# Side-chain replacements in a minibinder against a DUF1844 protein

A methionine in a loop of the target lay among side chains from three helices of the starting binder. Around it, the site took in the rest of that loop, nearby helical surfaces and the amino terminus. The target was a DUF1844 domain-containing protein from the Bacteroidota/Chlorobiota group, and its partner was a 69-residue minibinder.

Target sequence: MQPSFLTVVQMFQLEGMVALGKMLNPATNQITKNLDHAKYVIDILDILAEKTSGNLTDDEKKFLDHTVSTLKLNFLEESKSNVLPSPSGTA

Starting binder sequence: MTVKEFFSKFSKDQLKAFFYYFTGEREKAEEYMKKTGLTEEEVAKALTEMYYKFPQGYFSELVRRVLND

Modelled complex:
Amino acid sequence: MQPSFLTVVQMFQLEGMVALGKMLNPATNQITKNLDHAKYVIDILDILAEKTSGNLTDDEKKFLDHTVSTLKLNFLEESKSNVLPSPSGTA
Amino acid sequence: MTVKEFFSKFSKDQLKAFFYYFTGEREKAEEYMKKTGLTEEEVAKALTEMYYKFPQGYFSELVRRVLND
């Protein structure tokens, strides 16, 4: 597969979906959740959206926007149902 | 195998399970998973397979099939 901007977005889509437990972790072939990592991937994609503004084809922009929206919606839904237990990151 | 051939092996209810699971609409995803007998692991595996086999086209095809139903 030849690398392109779509390939970059797709790699982060996979990384985000794996972190959300929506795709299998390729190292383990198991569902593993890491909501901190999912947020990190979403933040990366938001940065890419900002930095590439005005420089994307219509298809590239649509795919990036959809990928970001999908990951954000999944993040919110996973945060509601698998709310981080109070033990880690919060006092 | 083409992206169309890959997706033709799944029922519409299975494709809806994949789609709603992908979008984070958990209640609908669970509804279609129960209707089809799919487990969460099977859905995650199918989404993973779609990504690796058809990285450039799986998303568009999934959306088309679900939205055009």
């Amino acid at each position: 597969m030849q690398p392109s901007f779509l390939t970059v977005v797709q790699m982060f889509q996979l990384e985000g979906m794996v972190a959300l437990g929506k795709m299998l972790n390729p190292a383990t072939n198991q569902i593993t959740k890491n909501l901190d990592h999912a947020k990190y991937v979403i933040d990366i994609l938001d940065i890419l959206a900002e930095k590439t503004s005005g420089n994307l084809t219509d298809d590239e922009k649509k795919f990036l926007d959809h990928t970001v929206s999908t990951l954000k919606l999944n993040f919110l839904e996973e945060s509601k149902s698998n709310v981080l237990p109070s033990p880690s990151g919060t006092a | 195998m083409t992206v169309k051939e890959f997706f033709s092996k799944f029922s519409k209810d299975q494709l809806k399970a994949f789609f709603y699971y992908f979008t984070g609409e958990r209640e609908k995803a669970e509804e279609y998973m129960k209707k089809t007998g799919l487990t969460e692991e099977e859905v995650a595996k199918a989404l993973t397979e779609m990504y690796y086999k058809f990285p450039q086209g799986y998303f568009s095809e999934l959306v088309r099939r679900v939205l055009n139903d």

All structures and changes in binding were predicted by computation, and none was confirmed by measurement. Each design was made from, and compared with, the best one so far, called the reference. Replacements were always in the binder.

## K45→L, T48→W and P55→V

In helix 4, K45 and T48 lay against target L24, and T48 also hydrogen-bonded to its backbone. In the following loop, P55 touched target M1 and made a backbone hydrogen bond to target Q10. In the triple variant, predicted recognition of the target was poorer. No reliable pose emerged, and the loss could not be assigned to any one replacement.

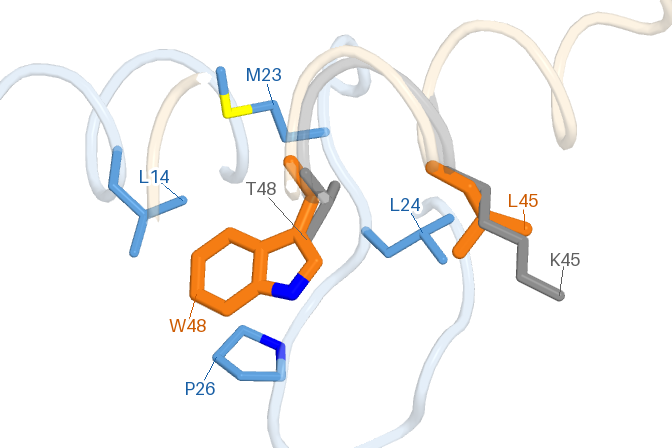
T48→W and K45→L laid onto the earlier pose, with old side chains gray, new ones orange, and target L14, M23, L24 and P26 blue. Only one of the repeated predictions is pictured each time, with dashes for its possible hydrogen bonds; the description keeps to bonds found in a majority of the models.

## E41→Q, Q56→F and V63→E

E41 in helix 4 only grazed target L24 and I31, as loop residue Q56 did target M1, L6, T7 and Q10. V63 in helix 5 had no lasting contact. Relative to the reference, predicted affinity was raised, and all three replacements were carried forward.

Q41 hydrogen-bonded to the backbone of target N29, F56 settled against target M1, L6 and Q10, and E63 remained unengaged. Backbone hydrogen bonds from binder Y21 and G24 were lost. The aromatic packing plausibly helped, but this design alone could not apportion the gain.

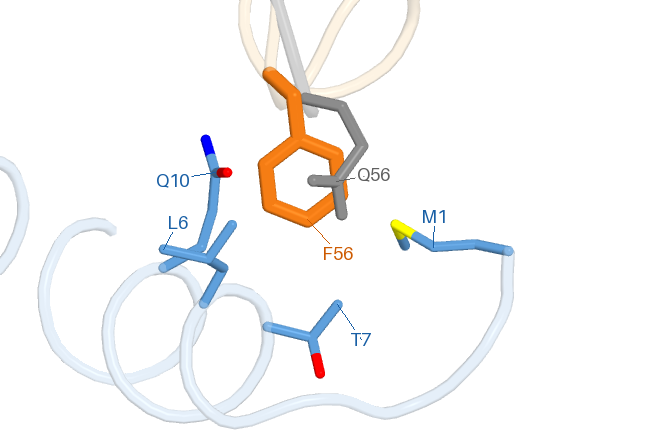
Q56→F beside target M1, L6, T7 and Q10.

## A44→E, F56→M and Y58→K

A44 in helix 4 nestled among target M23, L24 and I31, and F56 covered target M1, L6 and Q10. Y58 in helix 5 hydrogen-bonded to target Q13 and touched M23. The variant was predicted to bind far worse and could not be placed with confidence. Two charges had entered the interface and two rings had left it, and any of these changes could have contributed.

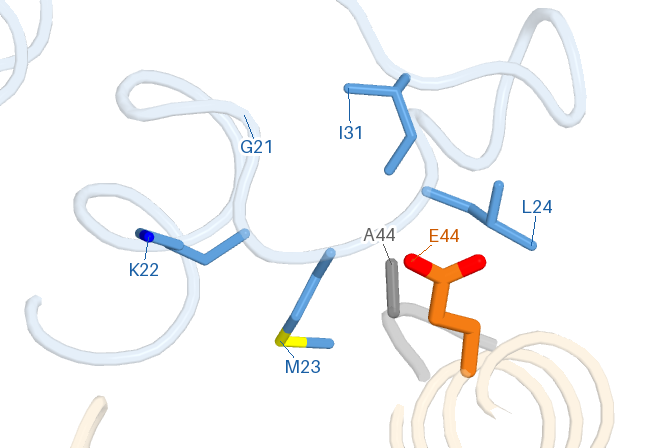
A44→E among target G21, K22, M23, L24 and I31.

## A44→E

Here only the alanine facing target M23, L24 and I31 was replaced. Computed affinity following A44→E decreased sharply, again without a dependable pose. This replacement was thus sufficient for a large loss, probably because it forced a longer, charged side chain into a tight nonpolar space.

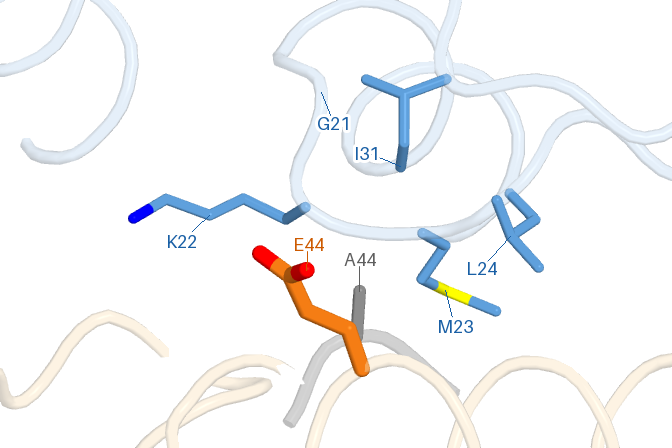
A44→E with target residues G21 to L24 and I31.

## Q41→F

Q41 hydrogen-bonded to the backbone of target N29. In the Q41→F variant, predicted recognition was intact, and the reference was kept. The ring lay on target L24 and I31, while the hydrogen bond and the contact between binder A44 and target L24 disappeared. Either the gains and losses balanced or the position mattered little.

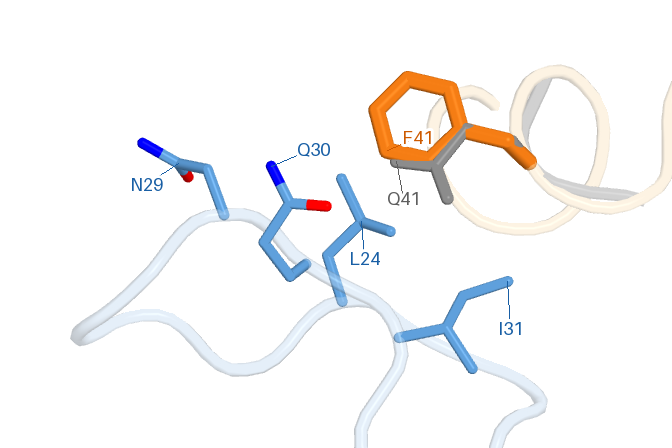
Q41→F near target L24, N29, Q30 and I31.

## T48→M

Consider T48→M, which replaced the helix 4 threonine bonded to the backbone of target L24. Relative to the reference, modelled affinity was greatly lowered. Methionine rested against that leucine but had no hydroxyl to offer. Binder A44 gained a backbone hydrogen bond with target L24, and binder R26 approached the likewise positive target K22. The short polar side chain apparently suited this loop better than added nonpolar bulk did.

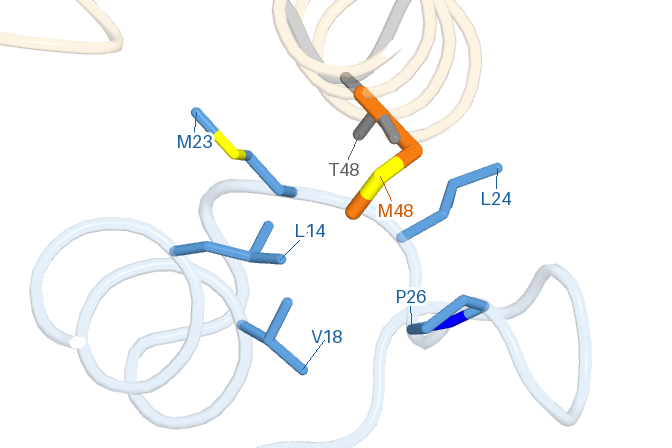
T48→M with target L14, V18, M23, L24 and P26.

## F22→T

F22 in helix 2 set its ring against target M17, M23 and T70, and its backbone hydrogen-bonded to target N74. The F22→T variant was expected to bind much worse. The backbone bond survived, but the packing vanished, as did the bond from binder Y58 to target Q13. Threonine was presumably too small to cover this methionine-rich surface.

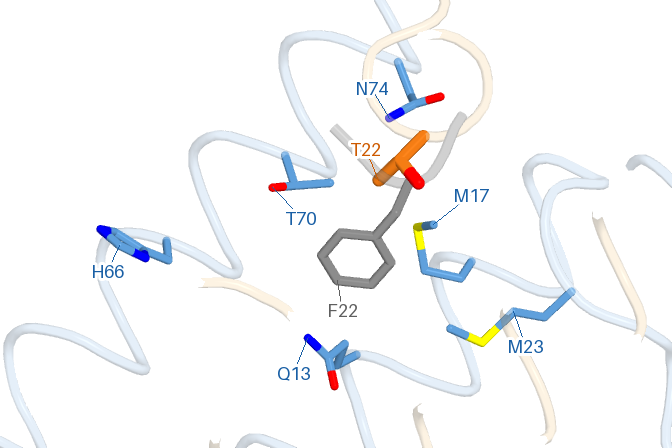
F22→T among target Q13, M17, M23, H66, T70 and N74.

## Q41→A, Y52→F and F56→Y

Q41 bonded to the backbone of target N29, Y52 in helix 4 brushed target L14 and P26, and F56 covered target M1, L6 and Q10. Following the three replacements, predicted affinity decreased. A41 lost the hydrogen bond, F52 engaged target L14, and Y56 kept only target L6. Binder R26 also neared target K22. Reduced packing at position 56 was a plausible cause, although it was not isolated.

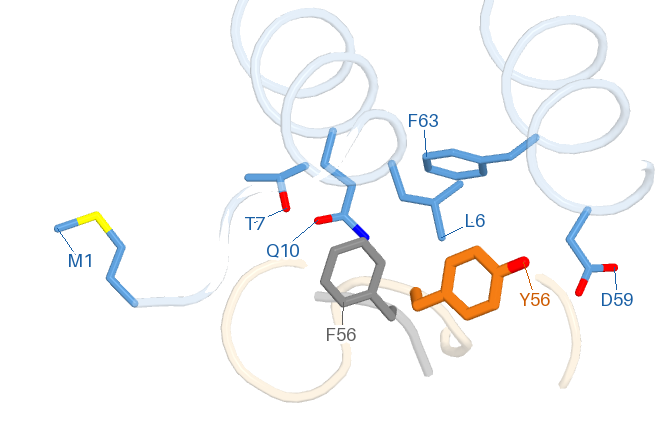
F56→Y beside target M1, L6, T7, Q10, D59 and F63.

## R26→K

R26 in helix 3 hydrogen-bonded to target S81. In the R26→K variant, modelled recognition was essentially unchanged, and arginine was retained. Lysine lay against target E77 instead, suggesting that the serine bond was dispensable when a long, positive side chain remained.

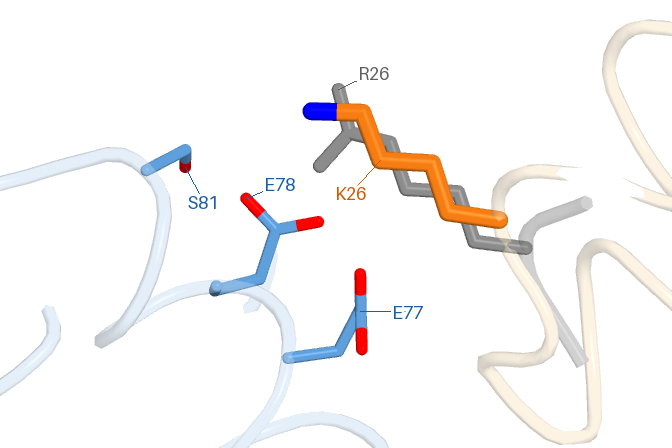
R26→K near target E77, E78 and S81.

## Y21→F

Y21 in helix 2 leaned on target K22 and hydrogen-bonded to the backbone of target G21. With Y21→F, predicted affinity was raised, and this design became the reference. F21 kept the packing and made a backbone hydrogen bond to target K22, although binder R26 drew near the like charges of target K22 and K33. The hydroxyl may have cost more to strip of water than its hydrogen bond repaid.

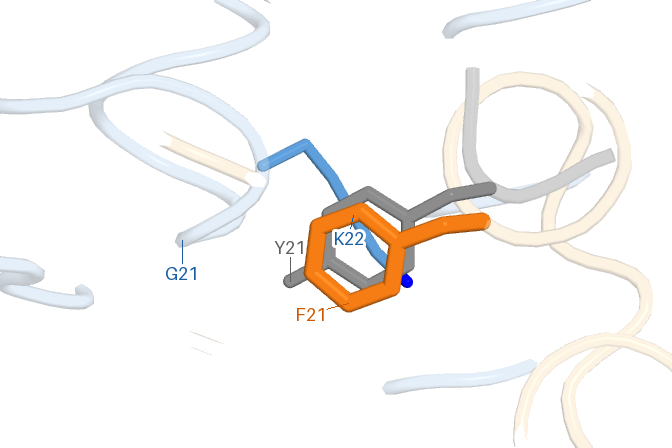
Y21→F beside target G21 and K22.

## Y51→M

Y51 in helix 4 hydrogen-bonded to both the backbone and side chain of target Q10, and pressed against target Q10, L14 and M23. The Y51→M variant was predicted to bind far better and became the reference.

M51 fitted among target Q13, L14, M17 and M23. Its neighbours adjusted: binder L47 shifted from target M23 to K22, and binder T48 gained contact with target M23, while binder A44 and Y58 lost their packing against target L24 and M23, respectively. A flexible nonpolar chain probably matched this surface better than a rigid ring, by enough to outweigh the lost hydrogen bonds.

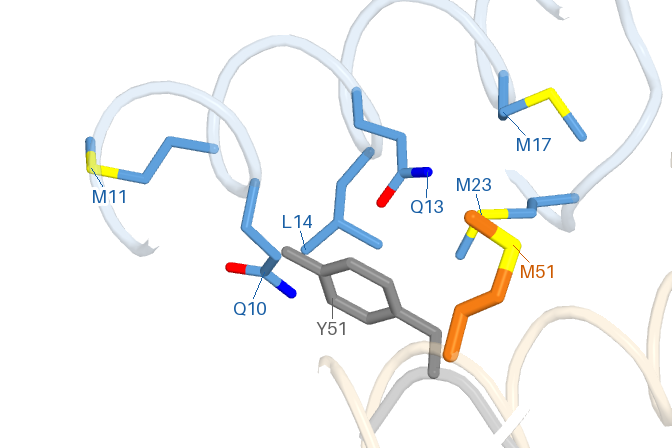
Y51→M among target Q10, M11, Q13, L14, M17 and M23.

## G24→Y

G24, in the loop between helices 2 and 3, made only glancing contact with target N74 and E77. Following G24→Y, computed affinity decreased steeply. No trustworthy pose was obtained, so contacts offered no explanation. The turn may have needed the backbone freedom of glycine, or lacked room for a ring.

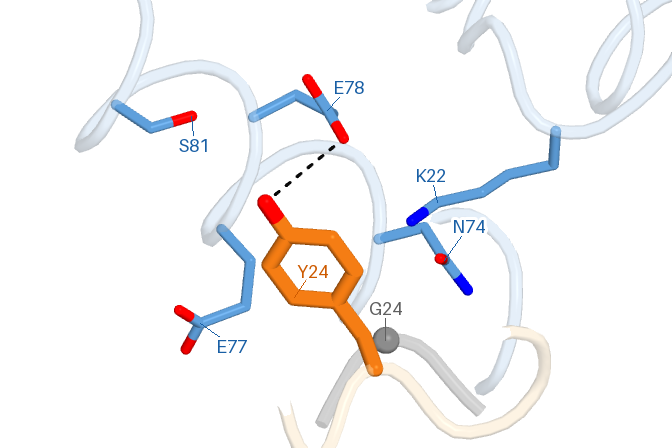
G24→Y with target K22, N74, E77, E78 and S81.

## A44→V

A44 now touched target M23 and I31. In the A44→V variant, predicted recognition was much poorer. Valine reached target K22 and L24 as well, but binder Q41 lost its bond to target N29 and binder L47 left target K22. Even a modest, uncharged enlargement seemed to wedge the helix away from its fit against the loop. Together with the glutamate result, this pointed to a size limit.

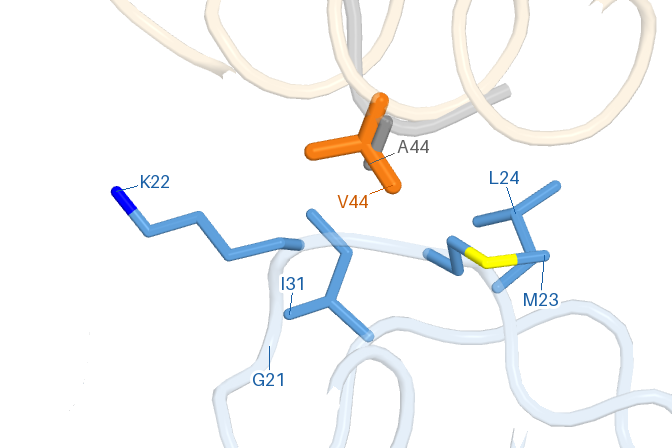
A44→V among target G21, K22, M23, L24 and I31.

## F56→Q

Consider F56→Q, which restored the starting residue where the ring now spanned target M1, L6, T7, Q10 and F63. Relative to the reference, expected affinity was greatly lowered. Glutamine merely skimmed target L6, and binder L47 lost contact with target K22. The patch appeared to need a large hydrophobic partner, supporting F56 as a source of the earlier joint gain.

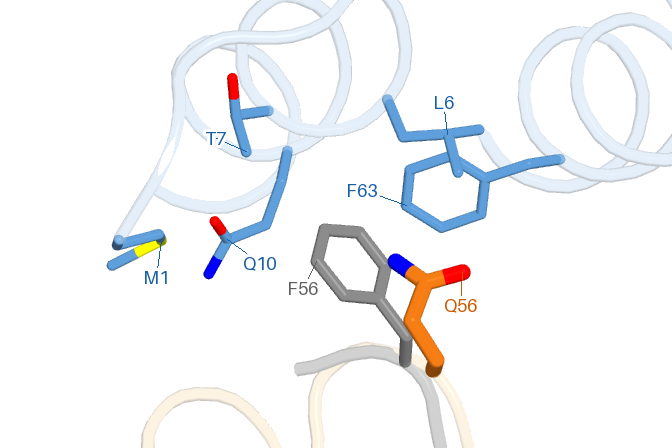
F56→Q beside target M1, L6, T7, Q10 and F63.

## Q41→E

This reversion removed the amide that bonded to the backbone of target N29. The Q41→E variant was predicted to bind about equally, and the reference stood. Glutamate made only faint contact with target L24, N29 and I31, so the hydrogen bond seemed to be worth little.

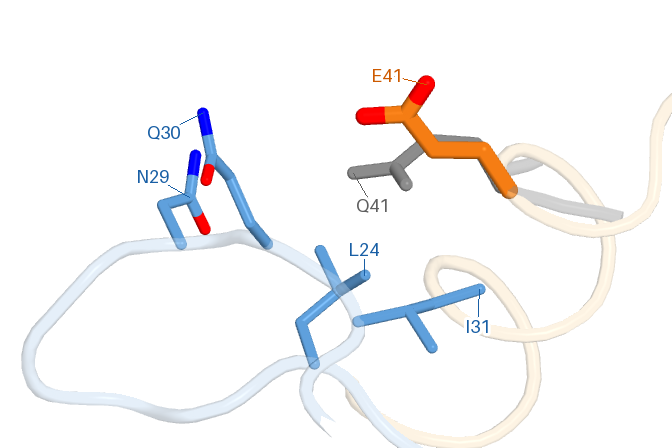
Q41→E near target L24, N29, Q30 and I31.

## Q41→N

Asparagine shortened the side chain that reached target N29 while keeping its amide. Following Q41→N, modelled affinity was maintained, and glutamine stayed. N41 lost the bond and only brushed target L24 and I31. Water may have satisfied the target backbone about as well as the binder had.

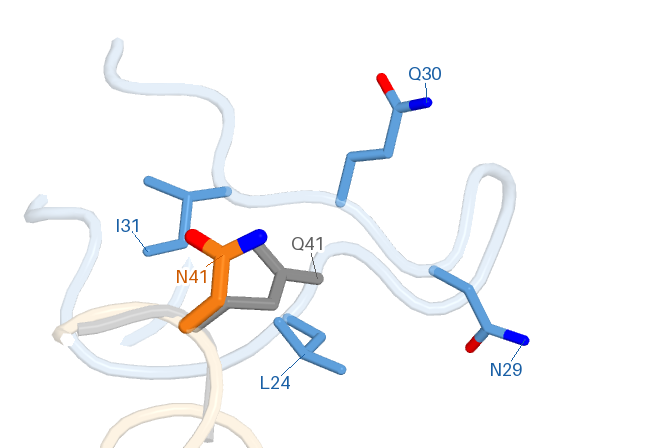
Q41→N beside target L24, N29, Q30 and I31.

## Q41→R

Arginine put a longer, positive side chain in place of the glutamine bonded to target N29. In the Q41→R variant, computed recognition was intact, and the reference was unchanged. R41 preserved the bond to that backbone and also lay along target L24. The tolerance of either charge suggested a peripheral, largely solvated position.

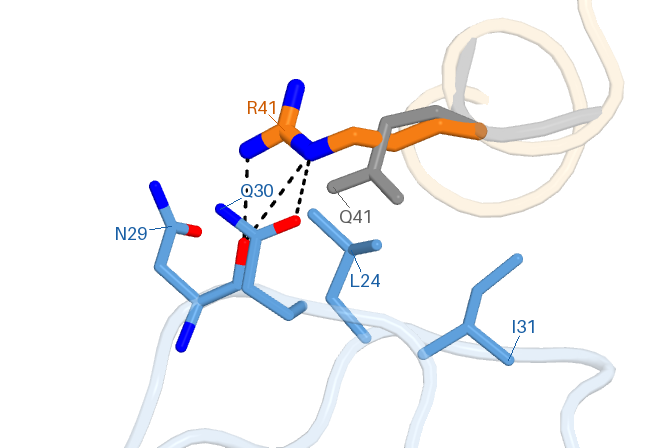
Q41→R with target L24, N29, Q30 and I31.

## F21→W, F56→D and Y58→L

F21 held target K22, F56 covered the patch around target L6, and Y58 hydrogen-bonded to target Q13. With all three replaced, predicted affinity was lowered far below that of the reference.

W21 kept its contacts and added a bond to the backbone of target K22, but D56 scarcely reached target Q10 and L58 had no stable partner. Among other shifts, binder F22 lost target H66 and binder M51 lost target M17. Removal of the F56 ring was a likely contributor, given the glutamine result, but the individual effects were not separated.

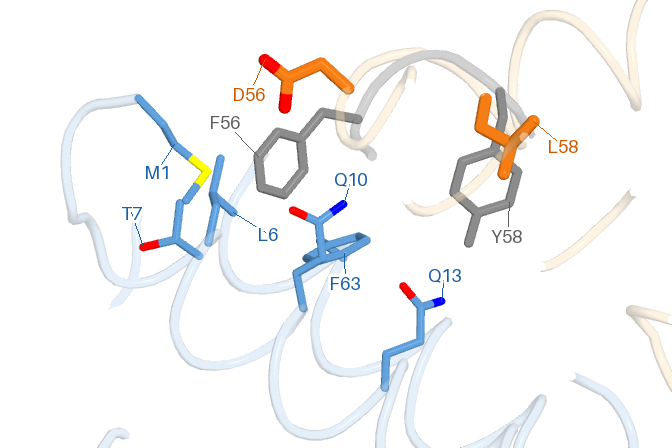
F56→D and Y58→L with target M1, L6, T7, Q10, Q13 and F63.

## F21→Y

F21 rested on target K22 and bonded to it through the binder backbone. The F21→Y variant was predicted to bind worse, so phenylalanine remained. Tyrosine kept both interactions and regained its bond to the backbone of target G21, so the contacts alone did not explain the loss. A cost of desolvating the hydroxyl would fit the exchange in both directions.

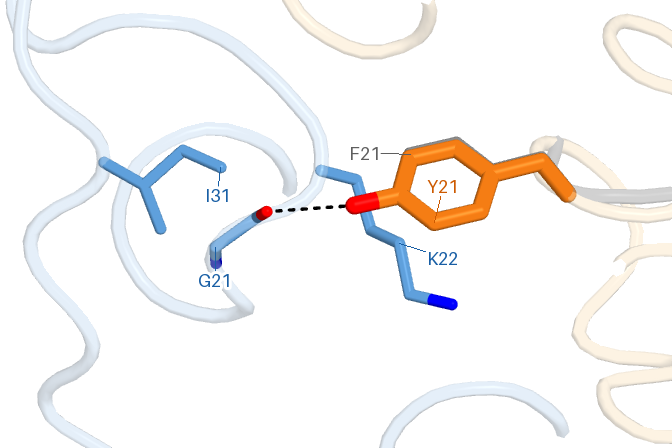
F21→Y beside target G21, K22 and I31.

## The final design and the preferences of the site

The best design carried Y21→F, E41→Q, Y51→M, Q56→F and V63→E. It was predicted to bind far better than the starting binder, and its interface was modelled with confidence.

Final binder sequence: MTVKEFFSKFSKDQLKAFFYFFTGEREKAEEYMKKTGLTEQEVAKALTEMMYKFPFGYFSELERRVLND

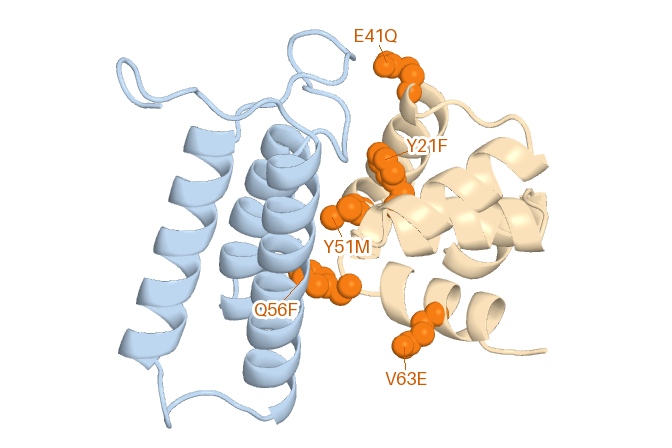
The final complex, with the target pale blue, the binder pale orange and the side chains that differ from the start as orange spheres.

The predictions favored a binder built around three hydrophobic side chains: F22 against target M17, H66 and T70, a flexible M51 among target Q13, L14, M17 and M23, and F56 over the patch around target L6 and F63. Smaller polar replacements at 22 or 56 were costly. Along the target loop, they favored phenylalanine over tyrosine at 21, a residue as small as alanine at 44, and threonine at 48 with its bond to the backbone of target L24. Binder Y58 retained a hydrogen bond to target Q13, but its value was never tested alone.

The predictions argued against added bulk or charge at binder position 44, methionine at 48 and tyrosine in place of G24. Position 41 accepted aromatic, amide and charged side chains, and position 26 accepted lysine. On the whole, they favored close nonpolar fit over additional hydrogen bonds: at both 21 and 51, predicted binding improved when a hydrogen-bonding tyrosine gave way to a nonpolar side chain.